# An antibody against a resolvase HTH domain-containing protein

The target, a resolvase HTH domain-containing protein from an uncultured Gammaproteobacteria bacterium: MDEIKQLKKQTKLMRKKRYYKSKLEPKRSKLLLMHSKGASIAEIQRWLLSERIKVNYSTVYRFIKG

The starting antibody Fv: VH: QVQLQQPGTELVNPGASLKMSCKTSGYNIAYRAMHWVKQTPGQGLEWIGAIHAKKRKISYSQKFKGKATLTTDTSSSTAYMQLSSLTSEDSAVYYCARQEDRALDYWGQGTSVTVSS VL: QIVLTQSPSSLAVSVGEKVTLSCKSSQSLLDSEYNMISLAWYQQKSGRSPKLLLHWASVRDSGVPDRFTGSGSGTDFTLTISSVKAEDLAVYYCQQLLNGRLTFGGGTKLEIK

Computed backbone of the complex, before any changes:
């Protein structure tokens, strides 16, 4: 029973990771350009929210800074 | 890769001025504030001030007004701090550090300044 | 002027122990522009420059181990090391940056028995 619960947790995490990548990847060039011209990670997160993309700060951080 | 490079050591005479450098690579210095921080042996970190070249904004700690002068040369990607009228109380390690959001995410290795007696 | 008060000033612990470091602010650290807490934590090992551990009170910087966690609200903040390792020997500083003006706490020296 614990093994099944662990497998379902792994599936949920992998789906969430794919979802955020599919939302951010089309905007990669724009996000990197914004950051290179002085937008902070928090400002980029705010801009993504205004584009109806809700992502955690650390997700934006990893996407921009690797 | 972001890097902040500072000279390691400066030995200076009392009463002199010292202009120390912080050479950056891996980002455009004009778009992020650069902070300067003093650390005296056996004491903590003390904020001197910050400069944002694009915004043309310079802030100083009250203690360091008239003592420190912050400038940048964006063409050489270098930030500078000049300390005037040096005394033994100015002997310390001086860091430059880049601002990201409300934190300092990259630091130079520090310049150890010794003001001879 | 925002004052950050860290406690204890120093402590010594054994490897594997849980450590909680305190940082108390003289006023709220809420950044109204971002609606987030302007508090960062740094680790400084002897002879080295400070290293950013946490920003926005609780967000780990890249490469920071999971044993470092930050929490707090209002004016009271903590840095917790869940299981101390020998390499955690350092001085830890908190920092705020509101209204373009930065201050540091006085630091907490962590020693390993």
């Amino acid at each position: 029973m614990d093994e099944i619960k662990q497998l379902k947790k792994q599936t949920k995490l992998m789906r969430k990771k794919r979802y955020y990548k599919s939302k951010l990847e089309p905007k990669r060039s724009k996000l990197l350009l914004m950051h290179s011209k002085g937008a902070s990670i928090a400002e980029i997160q705010r801009w993504l929210l205004s584009e109806r993309i809700k992502v955690n700060y650390s997700t934006v951080y990893r996407f921009i800074k690797g | 890769q972001v890097q902040l490079q500072q000279p390691g050591t400066e030995l200076v005479n009392p009463g002199a001025s010292l202009k120390m450098s912080c050479k950056t690579s891996g980002y455009n210095i004009a778009y992020r504030a650069m902070h300067w921080v003093k650390q005296t042996p056996g004491q903590g970190l003390e904020w001197i001030g910050a400069i944002h070249a694009k915004k043309r904004k310079i802030s100083y700690s009250q203690k360091f007004k008239g003592k420190a002068t912050l400038t940048t040369d964006t063409s050489s990607s270098t930030a500078y701090m000049q300390l005037s009228s040096l005394t033994s109380e100015d002997s310390a390690v001086y860091y430059c550090a880049r601002q990201e959001d409300r934190a300092l995410d990259y630091w130079g290795q520090g310049t150890s300044v010794t003001v001879s007696s | 002027q925002i004052v950050l008060t860290q406690s204890p000033s120093s402590l010594a612990v054994s490897v594997g122990e849980k450590v909680t470091l305190s940082c108390k602010s003289s006023q709220s650290l809420l950044d109204s522009e971002y609606n987030m807490i302007s508090l960062a934590w740094y680790q400084q090992k002897s002879g080295r420059s400070p290293k950013l551990l946490l920003h926005w009170a609780s967000v780990r910087d890249s490469g920071v181990p999971d044993r470092f966690t930050g929490s707090g609200s209002g004016t009271d903040f903590t840095l917790t090391i869940s299981s101390v390792k020998a390499e955690d020997l350092a001085v830890y500083y908190c920092q705020q940056l509101l209204n373009g003006r930065l201050t540091f706490g006085g630091g907490t020296k962590l020693e390993i028995k």

The site spanned a loop at target residues 38 to 40 and helices carrying His35, Ala42, Tyr57, Tyr61 and Lys65. Structures and binding effects alike came from computation, not measurement.

H: and L: mark the antibody's heavy and light chains, and unprefixed residues belong to the target. Numbering is sequential along each chain. Each round edited the parent sequence, the best design so far.

## CDR-L2 beside Tyr57 and Tyr61

Round 1 changed L:valine 59, which rested against Tyr57, to isoleucine. Predicted affinity was neither gained nor lost, and the parent sequence stood. The larger side chain also reached Ser58, but contacts lost elsewhere may have offset that.

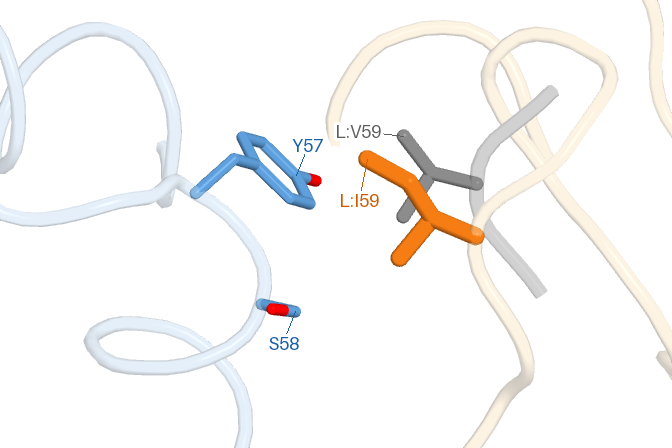
L:valine 59 (gray) to isoleucine (orange), with target Tyr57 and Ser58 (blue). Throughout, dashed lines are the polar contacts of just the one model drawn; the text follows the consensus of the predictions, so the two can differ.

Round 2 changed L:serine 62, which touched Tyr61, to proline. The edit was predicted to stabilize binding and was kept. Proline still met Tyr61, while L:Met36 and L:Trp56 gained contacts with Tyr57 and H:Glu100 lost its salt bridge to Lys65. Proline's restricted backbone may have seated this version of the loop better.

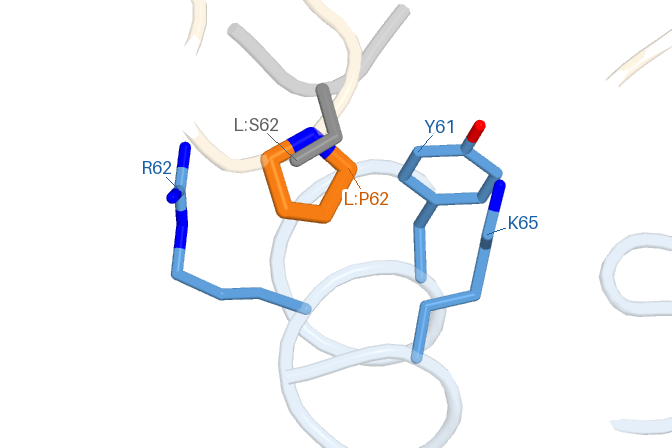
L:serine 62 to proline, with target Tyr61, Arg62 and Lys65.

## Around Gly38 and Lys65

Round 3 changed H:tyrosine 31 to isoleucine and H:arginine 32 to leucine. The tyrosine had lain against Lys37 and Gly38, while the arginine hydrogen-bonded to His35 and the nearby backbone. Modelled recognition was far poorer, and both edits were dropped. No reliable pose emerged. Leucine cannot replace arginine's hydrogen bonds, a plausible cause, though neither edit was tested alone.

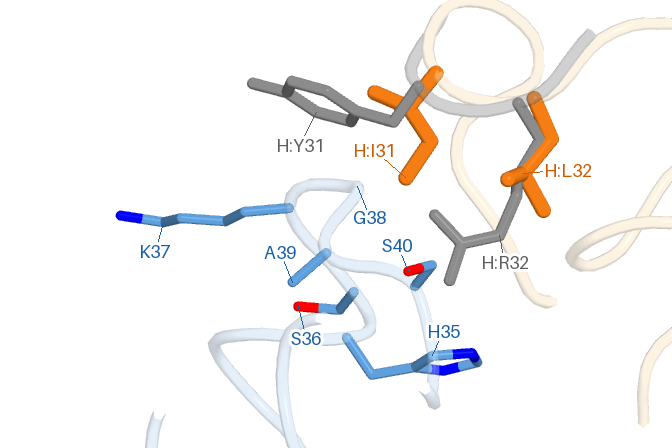
H:tyrosine 31 to isoleucine and H:arginine 32 to leucine, with target His35 through Ser40.

Round 4 changed H:aspartate 105 to tyrosine and L:aspartate 61 to isoleucine. Both acids had formed salt bridges with Lys65, and L:Asp61 also hydrogen-bonded to Tyr61. Predicted affinity fell, so the pair was discarded. Both replacements touched Tyr61, and H:Tyr105 hydrogen-bonded to Tyr57. Removing negative charge around Lys65 may have hurt, even though H:Glu100 regained its bridge.

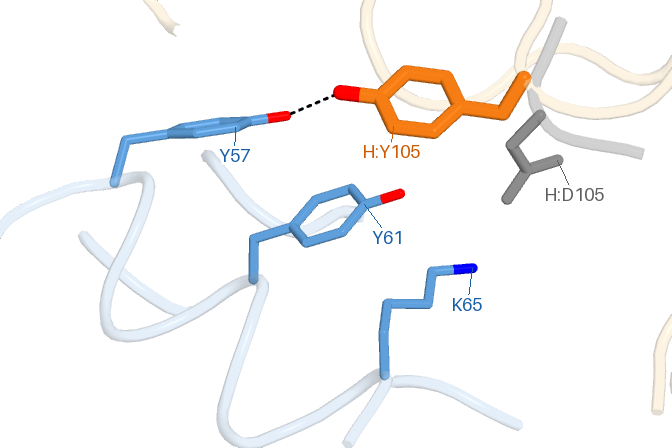
H:aspartate 105 to tyrosine, with target Tyr57, Tyr61 and Lys65.

## CDR-L1 and CDR-H3 around the Ala42 helix

Round 5 changed L:tyrosine 34, which lay against Ala42 and Arg46, to phenylalanine. The computed verdict was stabilizing, and the edit joined the parent sequence. The ring now also met Glu43, and H:Asp101 settled against Ala42. Without its hydroxyl, the ring probably fitted the helix more closely.

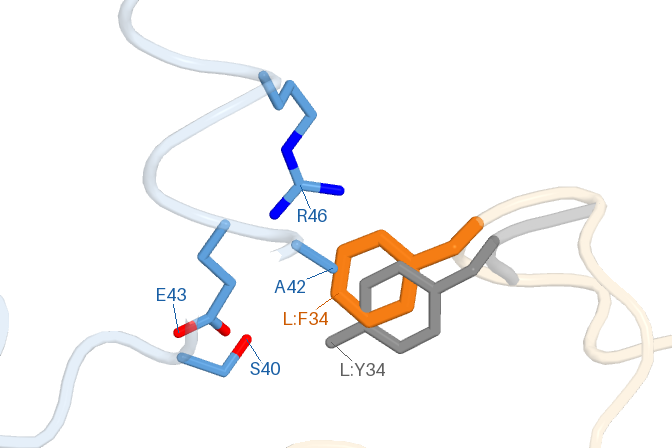
L:tyrosine 34 to phenylalanine, with target Ala42, Glu43 and Arg46.

Round 6 changed H:glutamate 100 to aspartate and L:phenylalanine 34 back to tyrosine. The glutamate had engaged His35, Ile41 and Lys65, and the ring Ala42, Glu43 and Arg46. Predicted recognition was much poorer, and neither edit survived. Aspartate held His35 and Lys65 but lost Ile41, while tyrosine retained only Ala42. Both the shorter acid and the restored hydroxyl may have contributed.

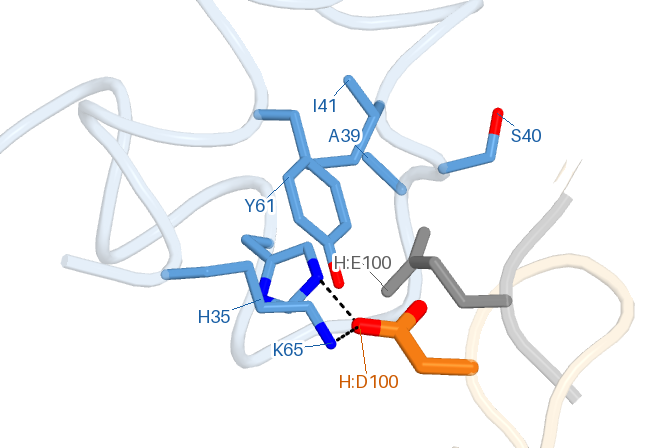
H:glutamate 100 to aspartate, with target His35, Ile41 and Lys65.

Round 7 changed H:aspartate 105, a partner of Lys65, to glutamate, and L:phenylalanine 34, on the Ala42 helix, to serine. Much predicted affinity was lost, and the parent sequence stood. Glutamate kept the salt bridge and hydrogen-bonded to Tyr61, but serine merely grazed Arg46. The missing ring seemed the likelier cause, although it was not isolated.

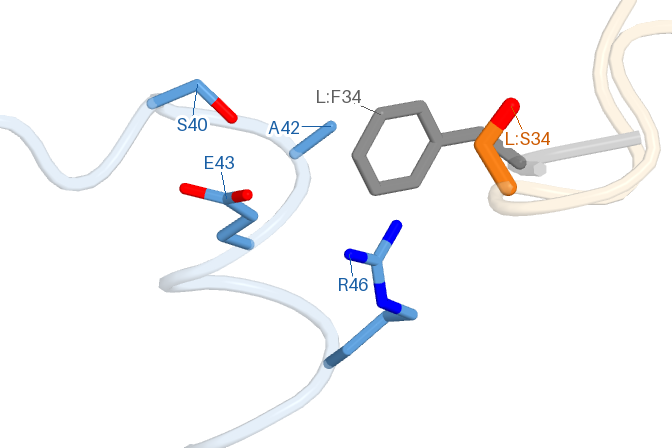
L:phenylalanine 34 to serine, with target Ala42, Glu43 and Arg46.

Round 8 changed L:serine 32, which had no lasting target contact, to glutamate. The edit was computed to be neutral for binding and was not kept. Glutamate found no steady partner either, presumably lying too far away.

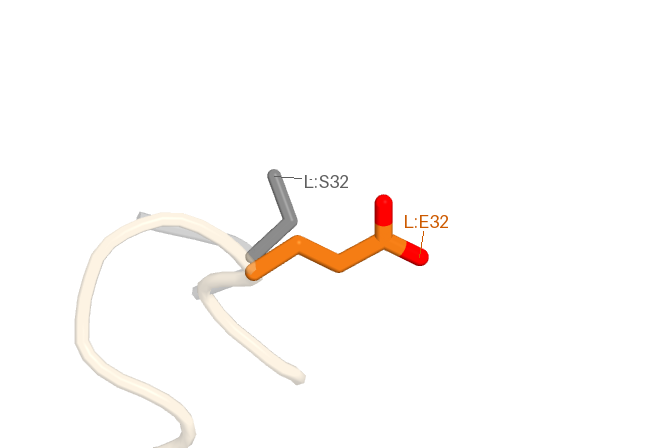
L:serine 32 to glutamate, with no target residue near enough to draw.

Round 9 changed L:phenylalanine 34, still covering Ala42, Glu43 and Arg46, to leucine. Modelled recognition was poorer, so phenylalanine stayed. Leucine reached only Ala42, suggesting that this surface needed a broad ring as well as hydrophobicity.

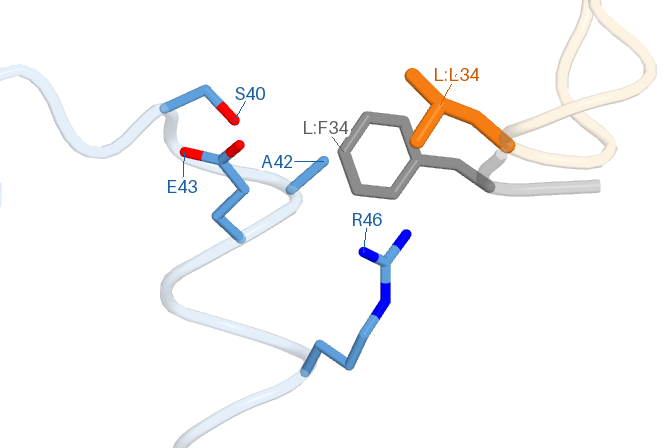
L:phenylalanine 34 to leucine, with target Ala42, Glu43 and Arg46.

## CDR-L2 along the Tyr61 helix

Round 10 changed L:aspartate 61 to glycine and L:proline 62 back to serine. Both had touched Tyr61, the aspartate also through a hydrogen bond. Predicted affinity was gained, and both edits were carried forward. Glycine only brushed Tyr61 and Arg62, but backbone hydrogen bonds now linked L:Ser62 to Tyr61 and L:Arg60 to Arg62, despite the arginines' like charges. The pair may have freed the loop to adopt a new shape, so proline's earlier benefit perhaps depended on its neighbor.

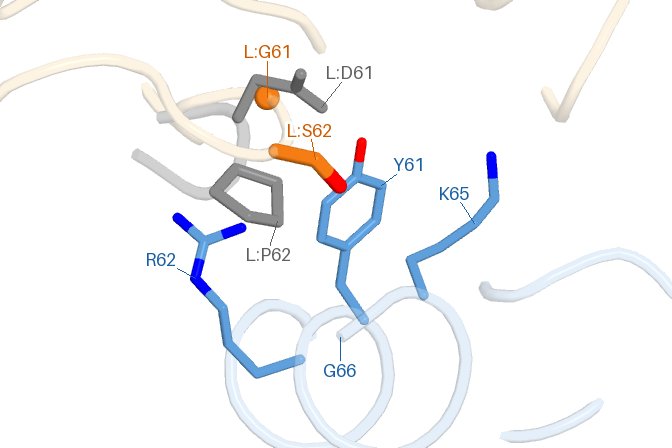
L:aspartate 61 to glycine and L:proline 62 to serine, with target Tyr61, Arg62 and Lys65.

## CDR-H1 and CDR-L1

Round 11 changed H:tyrosine 31, lying over Lys37 and Gly38, to lysine. The edit was predicted to destabilize binding and was rejected. Lysine touched only Lys37, so lost coverage of Gly38, and perhaps charge repulsion, could explain the drop.

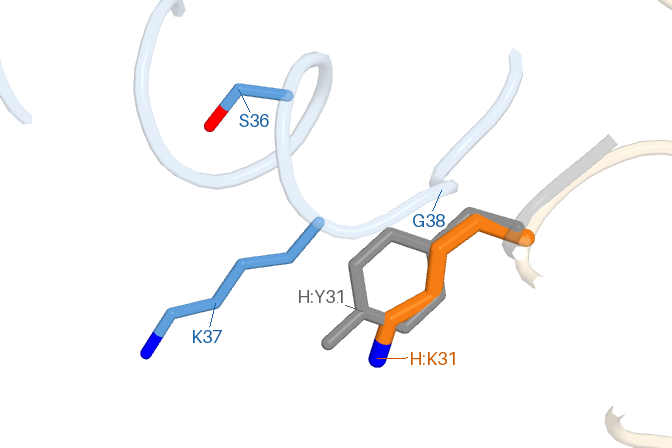
H:tyrosine 31 to lysine, with target Ser36, Lys37 and Gly38.

Round 12 changed L:methionine 36, which leaned on Tyr57, to tryptophan. Computed recognition was poorer, and methionine remained. Tryptophan still met Tyr57, but the backbone bond between L:Arg60 and Arg62 disappeared. Its bulk may have displaced the neighboring loop.

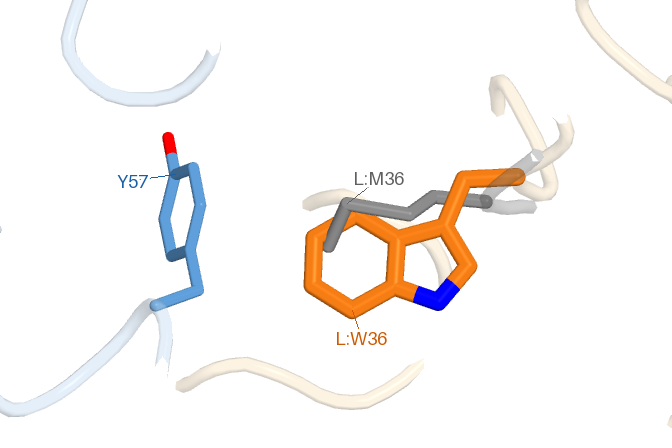
L:methionine 36 to tryptophan, with target Tyr57.

Round 13 changed H:tyrosine 31, on Lys37 and Gly38, to phenylalanine, and L:phenylalanine 34, on the Ala42 helix, to leucine. Predicted affinity fell sharply, and both were dropped. H:Phe31 preserved the tyrosine's contacts, leucine again reached only Ala42, and L:Glu33 lost a salt bridge to Arg46. Leucine had hurt alone, but in a different parent sequence, so the share due to H:Phe31 remained unclear.

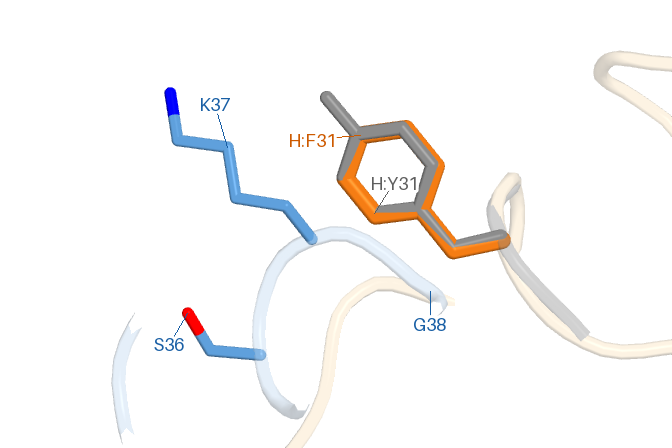
H:tyrosine 31 to phenylalanine, with target Ser36, Lys37 and Gly38.

## CDR-H3 and CDR-H2

Round 14 changed H:aspartate 101 to leucine. The acid had hydrogen-bonded to Ser40, Tyr57 and the Ala42 backbone. The computed verdict was strongly destabilizing, and aspartate stayed. The variant could not be placed with confidence, plausibly because a hydrocarbon cannot satisfy those polar groups.

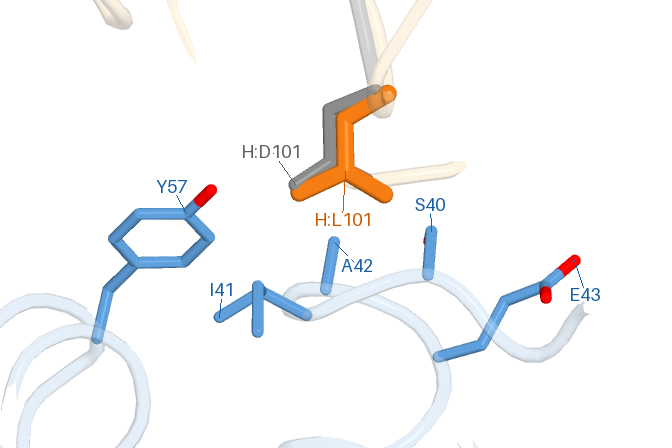
H:aspartate 101 to leucine, laid onto the parent sequence's pose, with target Ser40, Ala42 and Tyr57.

Round 15 changed H:lysine 54, which lacked a consistent target contact, to glycine. Predicted recognition was intact but no better, so the parent sequence stood. Glycine also stayed clear, suggesting that this position contributed little.

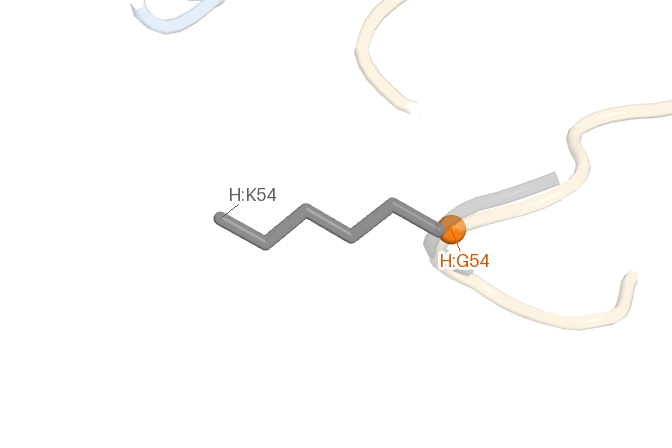
H:lysine 54 to glycine, with no target residue near enough to draw.

Round 16 changed H:glutamate 100 to glutamine. The acid had hydrogen-bonded to His35 and the Ile41 backbone and paired with Lys65. Much predicted affinity was lost, and the edit was discarded. No dependable pose was found. Glutamine has similar reach but no charge, so the carboxylate probably mattered.

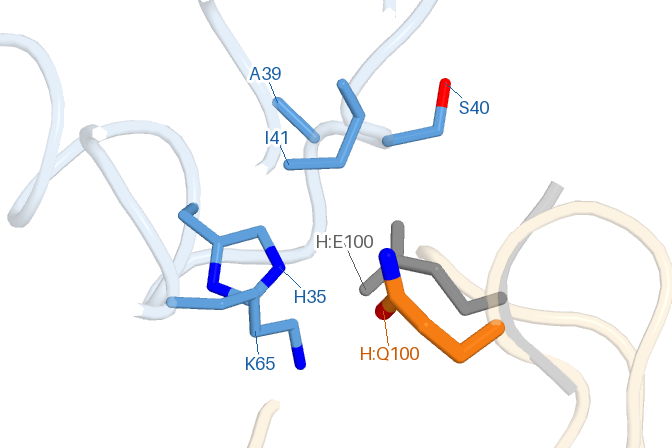
H:glutamate 100 to glutamine, with target His35, Ile41 and Lys65.

## The whole interface

The best design came from round 10: VH: QVQLQQPGTELVNPGASLKMSCKTSGYNIAYRAMHWVKQTPGQGLEWIGAIHAKKRKISYSQKFKGKATLTTDTSSSTAYMQLSSLTSEDSAVYYCARQEDRALDYWGQGTSVTVSS VL: QIVLTQSPSSLAVSVGEKVTLSCKSSQSLLDSEFNMISLAWYQQKSGRSPKLLLHWASVRGSGVPDRFTGSGSGTDFTLTISSVKAEDLAVYYCQQLLNGRLTFGGGTKLEIK

It differed from the start by L:tyrosine 34 to phenylalanine and L:aspartate 61 to glycine. Its predicted binding was far better, with moderate confidence in the modelled interface.

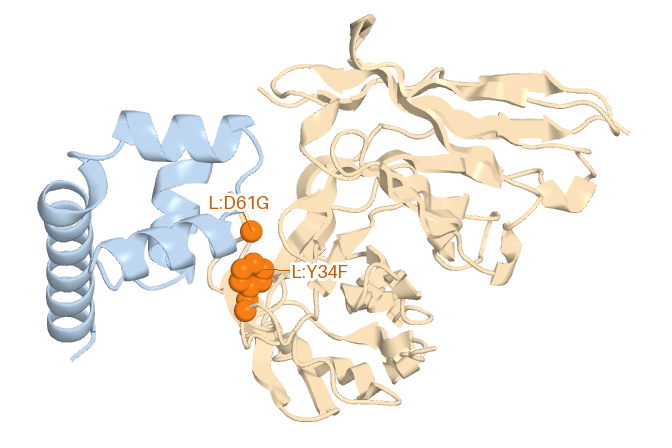
The final complex, with the target pale blue, the antibody pale orange and side chains that differ from the start as orange spheres.

The predictions favored a polar core, with glutamate at H:100 spanning His35, Ile41 and Lys65, and aspartate at H:101 bonding to Ser40, Ala42 and Tyr57. Paired edits also supported, less directly, arginine at H:32 for the target's backbone and aspartate at H:105 for Lys65.

Around that core they favored phenylalanine at L:34, tyrosine at H:31, methionine at L:36, and a glycine and serine pair at L:61 and L:62. They disfavored neutralizing either core acid, giving up the ring or restoring the hydroxyl at L:34, and placing lysine at H:31 or bulky tryptophan at L:36. Edits outside the contact surface brought no predicted gain.